Designing a minibinder against a dehydrogenase NAD-binding domain

An exposed beta strand poses a double chemical problem. Its backbone needs hydrogen-bond partners to replace water, while the side chains around it need neighbors of matching shape and polarity. Such a strand, flanked by helices and loops, formed the site on this target, a 3-hydroxyacyl-CoA dehydrogenase NAD-binding domain-containing protein from Actinomycetes. All structures and binding outcomes here were computed, not measured.

The target sequence: MKVSVIGCGYLGAVHAAAMASLGHEVVGVDVDEAKISALREGRPPFFEPGLADLLLEAQDKGSLDFTTDIADAADARVHFVCVG

The starting 86-residue binder: QNIVDLIKEALGPDAVVEIDGDNVIIIEYGNMKIVLISDDGDDPVVESLEKVDDDTYRLRIKVSDDEELTIFFTKDGIVGIEIDPR

This is the structural model for those sequences.
Amino acid sequence: MKVSVIGCGYLGAVHAAAMASLGHEVVGVDVDEAKISALREGRPPFFEPGLADLLLEAQDKGSLDFTTDIADAADARVHFVCVG
Amino acid sequence: QNIVDLIKEALGPDAVVEIDGDNVIIIEYGNMKIVLISDDGDDPVVESLEKVDDDTYRLRIKVSDDEELTIFFTKDGIVGIEIDPR
């Protein structure tokens, strides 16, 4: 199932990786271009053991994509809005 | 104000709204679901939900003391997001 994760800070990035690991097609959306670029390269701006490898693996498989463009997530059925 | 009643009043009787645990609000509307998740152990704070066009709603959520997330959506999905000062 295609899902979006809106807000790609610590909570959002971990949630996106977890959903992709469960077999969902995940689009992570954040307005911060530098954060999105870092996540695409597997370099989250916060420390979480194993997260970088999960992010790279999911993106390589096509299970996870990070973007600043909400239109890329428009057809998702579930939108996770991670705040806080 | 009861957040469930606020959301149902704005979206009408077709919306399903529930609170799951102490930090998740689930909104089902039309062909999509929005799940609001807060990482600080409190429920997400919805500032407002208003109809702004024939089919479009504006949902405003507190991100911090100084920031607010605005989400524009229809029955078919999210069509816009903004971050603004509170």
């Amino acid at each position: 199932m295609k899902v979006s994760v809106i807000g790609c800070g610590y909570l959002g990035a971990v949630h996106a990786a977890a959903m992709a690991s469960l077999g969902h097609e995940v689009v992570g959306v954040d307005v911060d271009e530098a954060k999105i670029s870092a996540l695409r390269e597997g370099r989250p701006p916060f420390f979480e053991p194993g997260l970088a490898d999960l992010l790279l693996e999911a993106q390589d498989k096509g299970s996870l994509d990070f973007t600043t463009d909400i239109a890329d997530a428009a057809d998702a059925r579930v939108h996770f809005v991670c705040v806080g | 104000q009861n957040i469930v009643d606020l959301i149902k009043e704005a979206l009408g009787p077709d919306a399903v709204v529930e609170i799951d645990g102490d930090n998740v609000i689930i909104i089902e509307y039309g062909n999509m679901k929005i799940v609001l998740i807060s990482d600080d152990g409190d429920d997400p704070v919805v500032e407002s939900l208003e109809k702004v066009d024939d089919d479009t709603y504006r949902l405003r959520i507190k991100v911090s003391d100084d920031e607010e997330l605005t989400i524009f959506f229809t029955k078919d999905g999210i069509v816009g997001i903004e971050i603004d000062p509170r």

Binder residues K33, V35, I37 and D39 paired their backbone with the target's R77, H79, V81 and V83. Side chains from this third strand and from later ones rested against the target. Every change below was in the binder, and each mutant was built on the running best and compared with it.

Here I81Q lowered predicted binding sharply. In the binder's seventh strand, isoleucine had nestled against the target's I6, V31 and I70. With glutamine the binder adopted a different pose, in which this residue hydrogen-bonded to target H15 and touched A18, M19 and L22. The polar amide probably suited the original hydrophobic patch poorly.

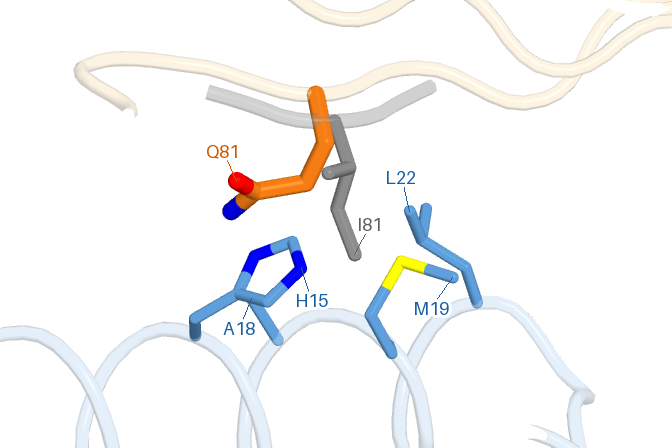
I81Q near target H15, A18, M19 and L22, with the old binder laid onto the new pose (old side chain gray, new orange, target residues blue). Only one of the repeated predictions is pictured each time, with dashes for its possible hydrogen bonds; some don't hold up in repeat predictions, and the text doesn't count them.

Computed for I37A: weaker binding to the target. Alanine kept the backbone hydrogen bonds to target V81 and V83 but no longer reached L11. A single methyl group apparently buried too little surface beside the paired strands.

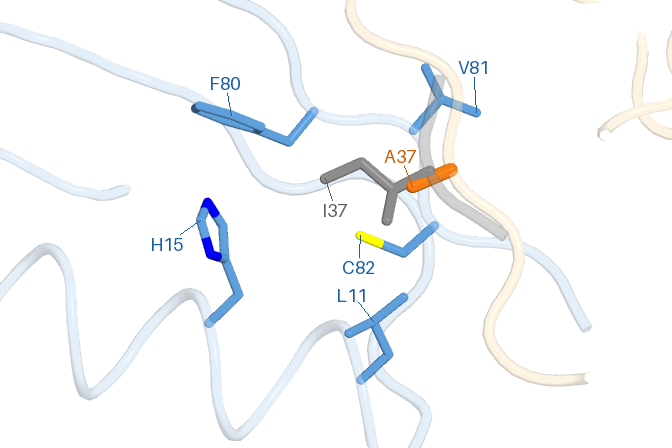
I37A with target L11, H15, F80, V81 and C82.

The bottom line on V35L was a prediction of essentially unaffected binding. Leucine, like valine, paired with target H79 and V81 and leaned on F80. Nearby, binder I37 traded target L11 for F80, and binder K33 lost contact with V78. The site seemed to have room for the extra carbon.

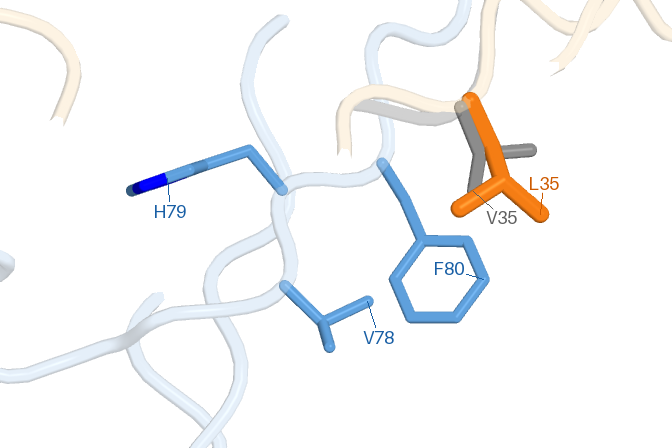
V35L with target V78, H79 and F80.

The computed call for G77R was that binding went up. Glycine in the seventh strand had only grazed target A74 and H79, whereas arginine lay against A74. Its long hydrocarbon stem may have supplied packing that glycine could not. G77R was carried forward in the new running best.

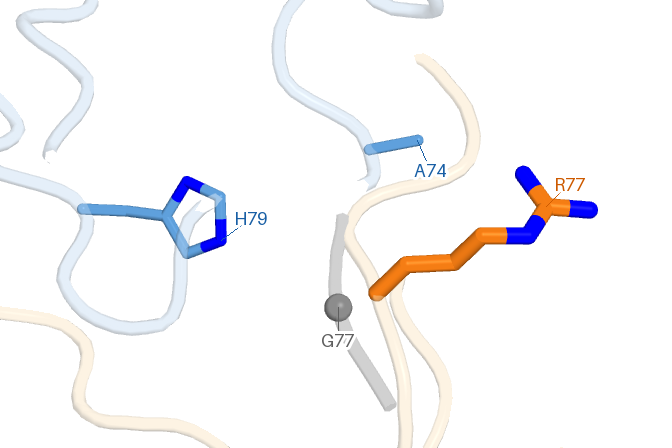
G77R with target A74 and H79.

In mutant L36Y, modelled binding was greatly diminished. Tyrosine still touched target V81, as leucine had, but binder I37 and D39 lost their backbone bonds to V83, and D39 left G84. Binder L69 and I83 met V83 instead. The bulky ring likely pried apart that end of the strand pair.

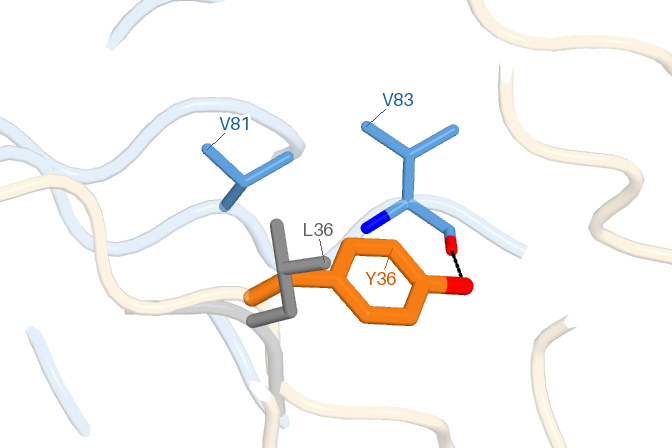
L36Y with target V81 and V83.

I7L+I37V+D39A rendered the binder neither more nor less potent in the prediction. Position 7, in the first helix, made no lasting target contact before or after. V37 and A39 kept their predecessors' backbone bonds and their contacts with target L11, and A39 still met G84. In this combination, the carboxylate at 39 appeared dispensable.

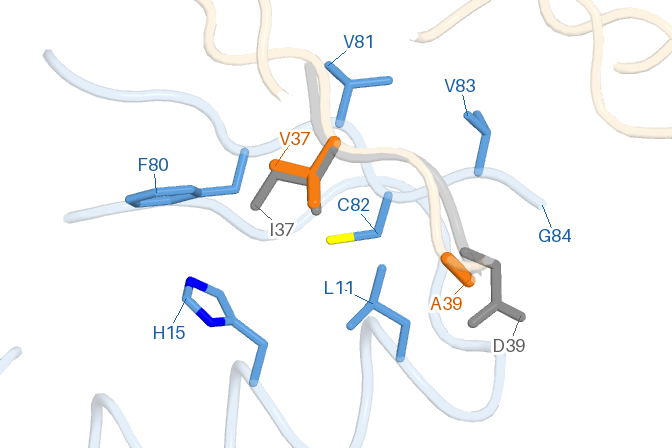
I37V+D39A with target L11, H15, F80, V81, C82, V83 and G84.

Here I34M+S38G+L69I reduced predicted binding. All three positions only brushed the target before and after, 34 near H79, 38 near L11 and V83, and 69 near V81 and V83. Around them, binder D39 lost target L11, I37 gained F80, and V63 replaced I61 against V83. The loss could not be assigned to any one change.

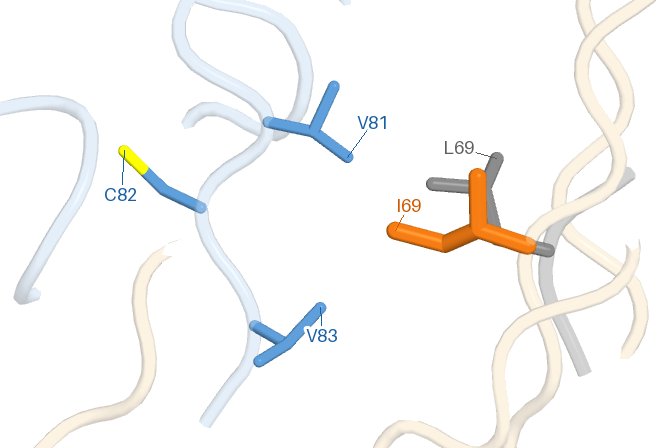
L69I with target V81, C82 and V83.

For I78K, the computation gave far weaker binding. Isoleucine in the seventh strand had rested on target I70 and H79, while lysine found no stable partner. Binder V79 picked up H79, but I61 lost target V83 and I81 lost V31. A charged group was probably too costly to bury here.

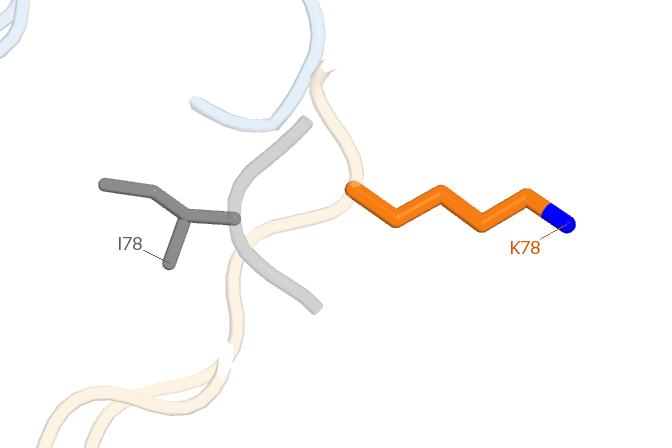
I78K, with the old binder laid onto the new pose and no target residue near enough to draw.

The bottom line on M32S was much poorer predicted binding. Methionine, near the start of the third strand, had lain against the ring of target H79. Serine merely skimmed target R77, and was presumably too short and polar to cover that ring.

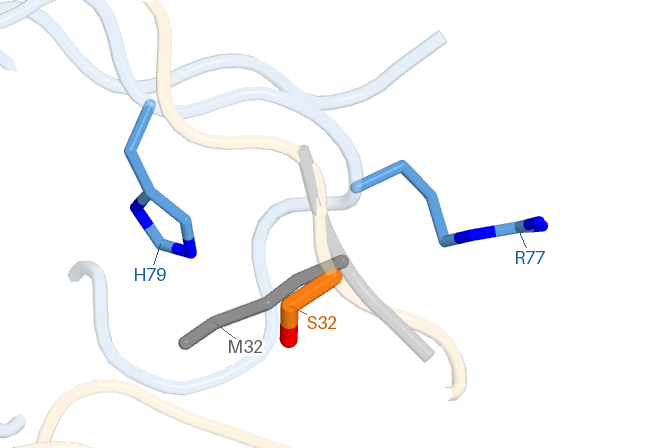
M32S with target R77 and H79.

The call for L36Q was that modelled binding went far down. Glutamine still contacted target V81, but binder D39 lost both L11 and its backbone bond to V83. Tyrosine had disturbed the same end of the pairing, which suggested that position 36 needed both leucine's fit and its nonpolar character.

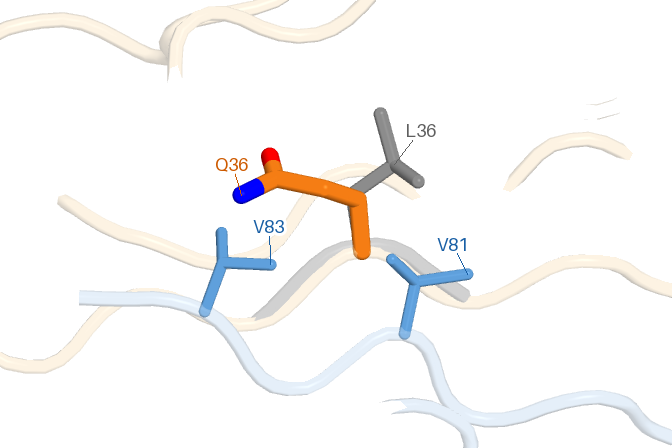
L36Q with target V81 and V83.

Mutant I37T had strongly diminished binding in the model. Threonine preserved the backbone bonds to target V81 and V83, but touched C82 in place of L11. Similarly shaped valine had been tolerated alongside other changes, so the likely problem was a hydroxyl in hydrophobic surroundings.

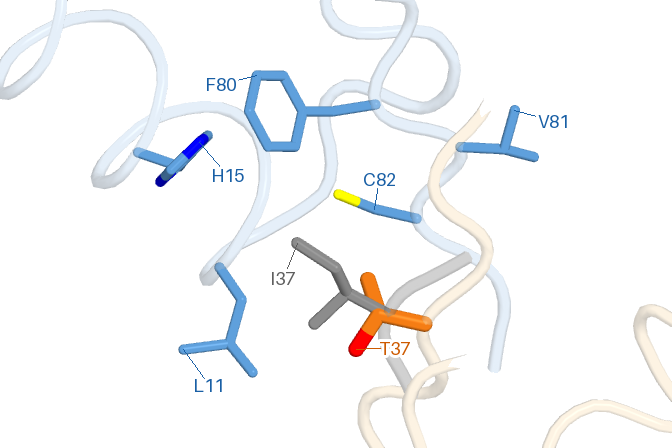
I37T with target L11, H15, F80, V81 and C82.

M32G+V35L+I78L rendered the binder far less potent by prediction. The old residues had touched target H79, F80 and I70, but the mutant could not be placed reliably, leaving no new contacts to interpret. V35L alone had been neutral, so suspicion fell on the other two changes, without separating them.

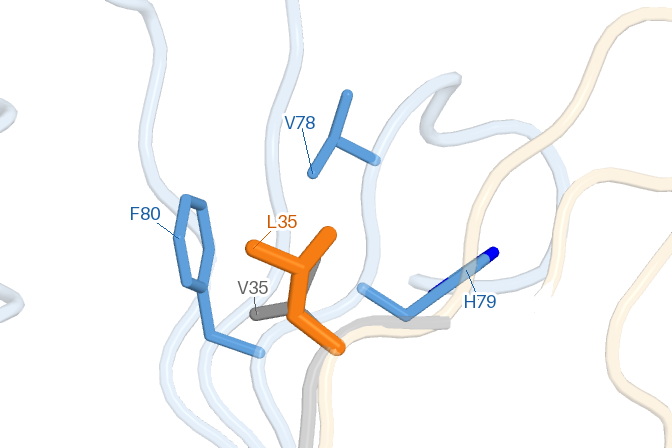
V35L with target V78, H79 and F80.

Here D39N+D76M+I78V cut predicted binding steeply. In the loop after the third strand, asparagine kept target L11 and hydrogen-bonded to the G84 backbone, but lost the pairing with V83. Loop position 76 still only grazed target A74. Valine at 78 retained I70 and H79, while binder I61 lost V83. Loosening around target V83 may have mattered, though the changes were not separable.

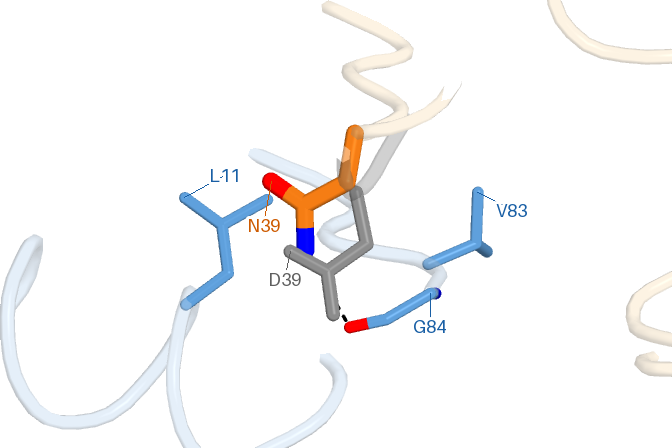
D39N with target L11, V83 and G84.

Computed for I37L: largely unaltered binding. Leucine held the backbone bonds and exchanged target L11 for H15, F80 and C82, while binder K33 lost V78 and D39 lost G84. Position 37 thus seemed to need enough nonpolar bulk, rather than contact with L11 in particular.

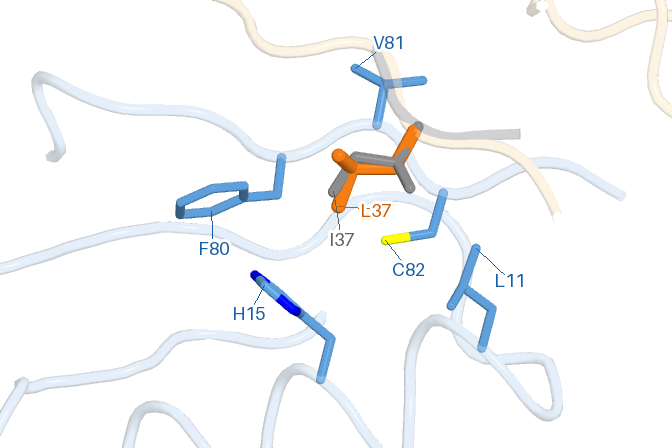
I37L with target L11, H15, F80, V81 and C82.

For V35K, the bottom line was little change in predicted binding. Lysine kept the pairing with target H79 and V81 and the contact with F80. Binder I37 gained F80, and K33 lost V78. Unlike at 78, lysine could plausibly lay its stem on the target here while keeping its charge in water.

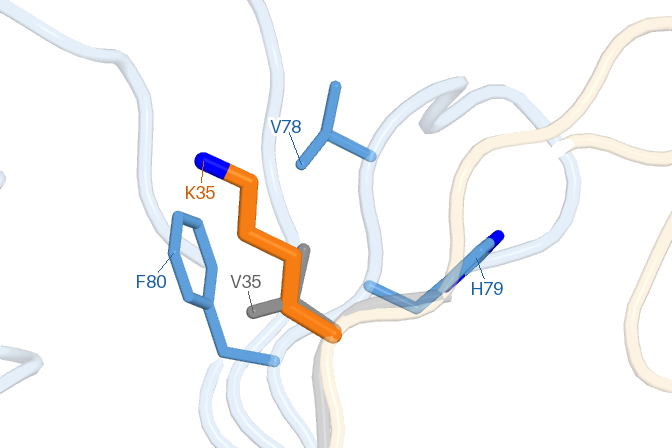
V35K with target V78, H79 and F80.

The call for K33I+V35I+D39E was that computed binding went up. Both isoleucines kept the earlier backbone bonds, with I33 on target V78 and I35 on F80, which binder I37 now also touched. E39 retained G84 but lost L11 and the backbone bond to V83. Isoleucine favors strands and may have firmed the pairing, but no change could be credited alone. All three joined G77R in the new running best.

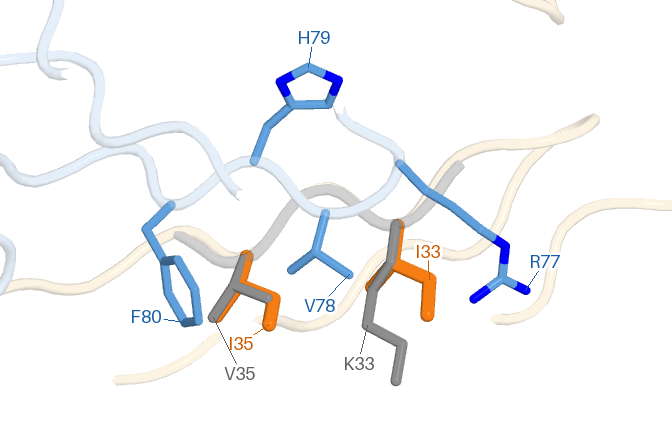
K33I+V35I with target R77, V78, H79 and F80.

In mutant I78V, predicted binding was diminished. Valine still touched target I70 and H79 and added a backbone bond to A74, and binder N31 gained a backbone hydrogen bond to target R77. However, binder M32 came off H79. The smaller side chain perhaps filled the space less well, and the added bonds did not compensate.

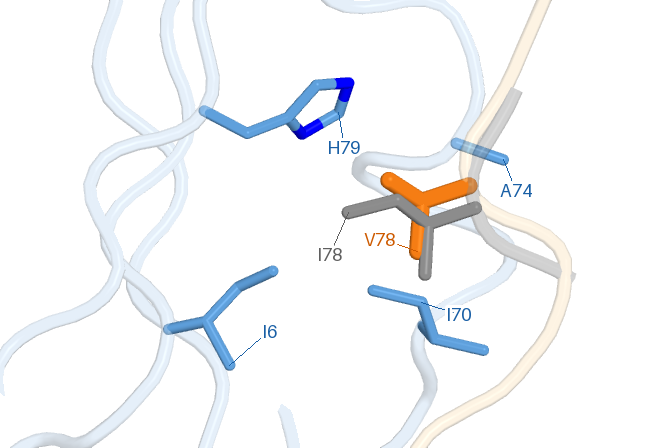
I78V with target I6, I70, A74 and H79.

S64D left the binder about as potent as before in the model. Neither serine nor aspartate at this fifth-strand position made persistent target contact, which probably explained why the added charge mattered little.

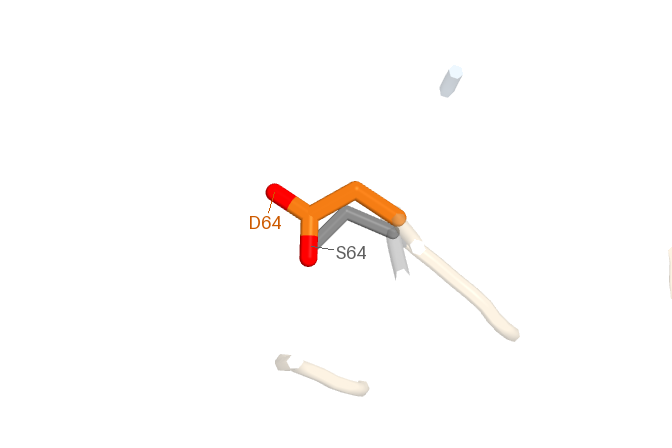
S64D, with no target residue near enough to draw.

Here M32I kept predicted binding steady. Isoleucine took over methionine's contact with target H79, and binder N31 gained a backbone hydrogen bond to target R77. Set beside the serine result, this suggested that nonpolar bulk mattered at 32 more than the sulfur did.

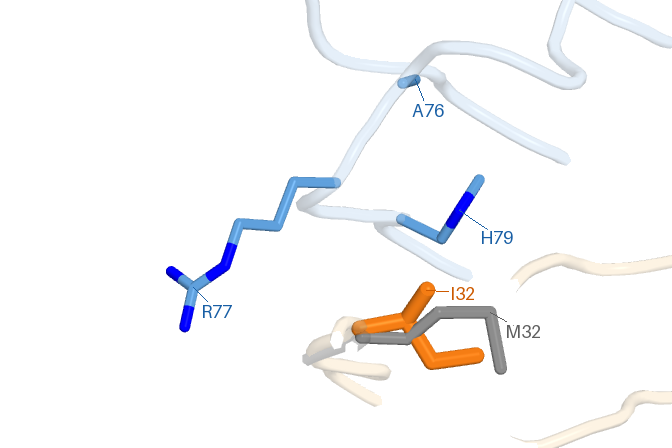
M32I with target A76, R77 and H79.

The best design overall carried K33I+V35I+D39E+G77R. It had a confidently modelled interface and was predicted to bind far better than the start.

Its sequence: QNIVDLIKEALGPDAVVEIDGDNVIIIEYGNMIIILISEDGDDPVVESLEKVDDDTYRLRIKVSDDEELTIFFTKDRIVGIEIDPR

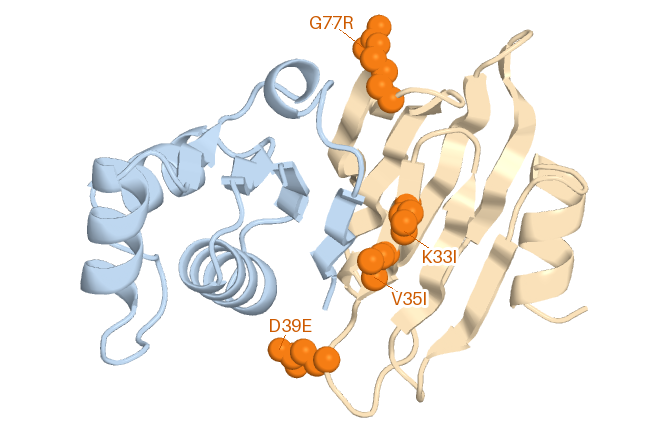
The final complex, with the target pale blue, the binder pale orange and the side chains that differ from the start as orange spheres.

The predictions favored a binder that paired its backbone at 33, 35 and 37 with the target's R77, H79, V81 and V83, and surrounded that pairing with hydrophobic side chains. They favored methionine or isoleucine at 32 against target H79, leucine at 36 against V81, and a medium-sized aliphatic residue at 37. Isoleucine did best at 78, against target I70 and H79, and at 81, against I6, V31 and I70. Binder I61, I71 and I83 completed the packing, though they were never varied. Arginine was preferred to glycine at binder position 77, and I33, I35 and E39 were favored as a set.

Position 35 was permissive, and 39 did not appear to need aspartate. What the predictions disfavored was a polar or charged replacement at 32, 36, 37, 78 or 81, tyrosine's bulk at 36, alanine at 37, and even the trim to valine at 78. Keeping or adding hydrogen bonds did not rescue predicted binding when the neighboring nonpolar packing was poor.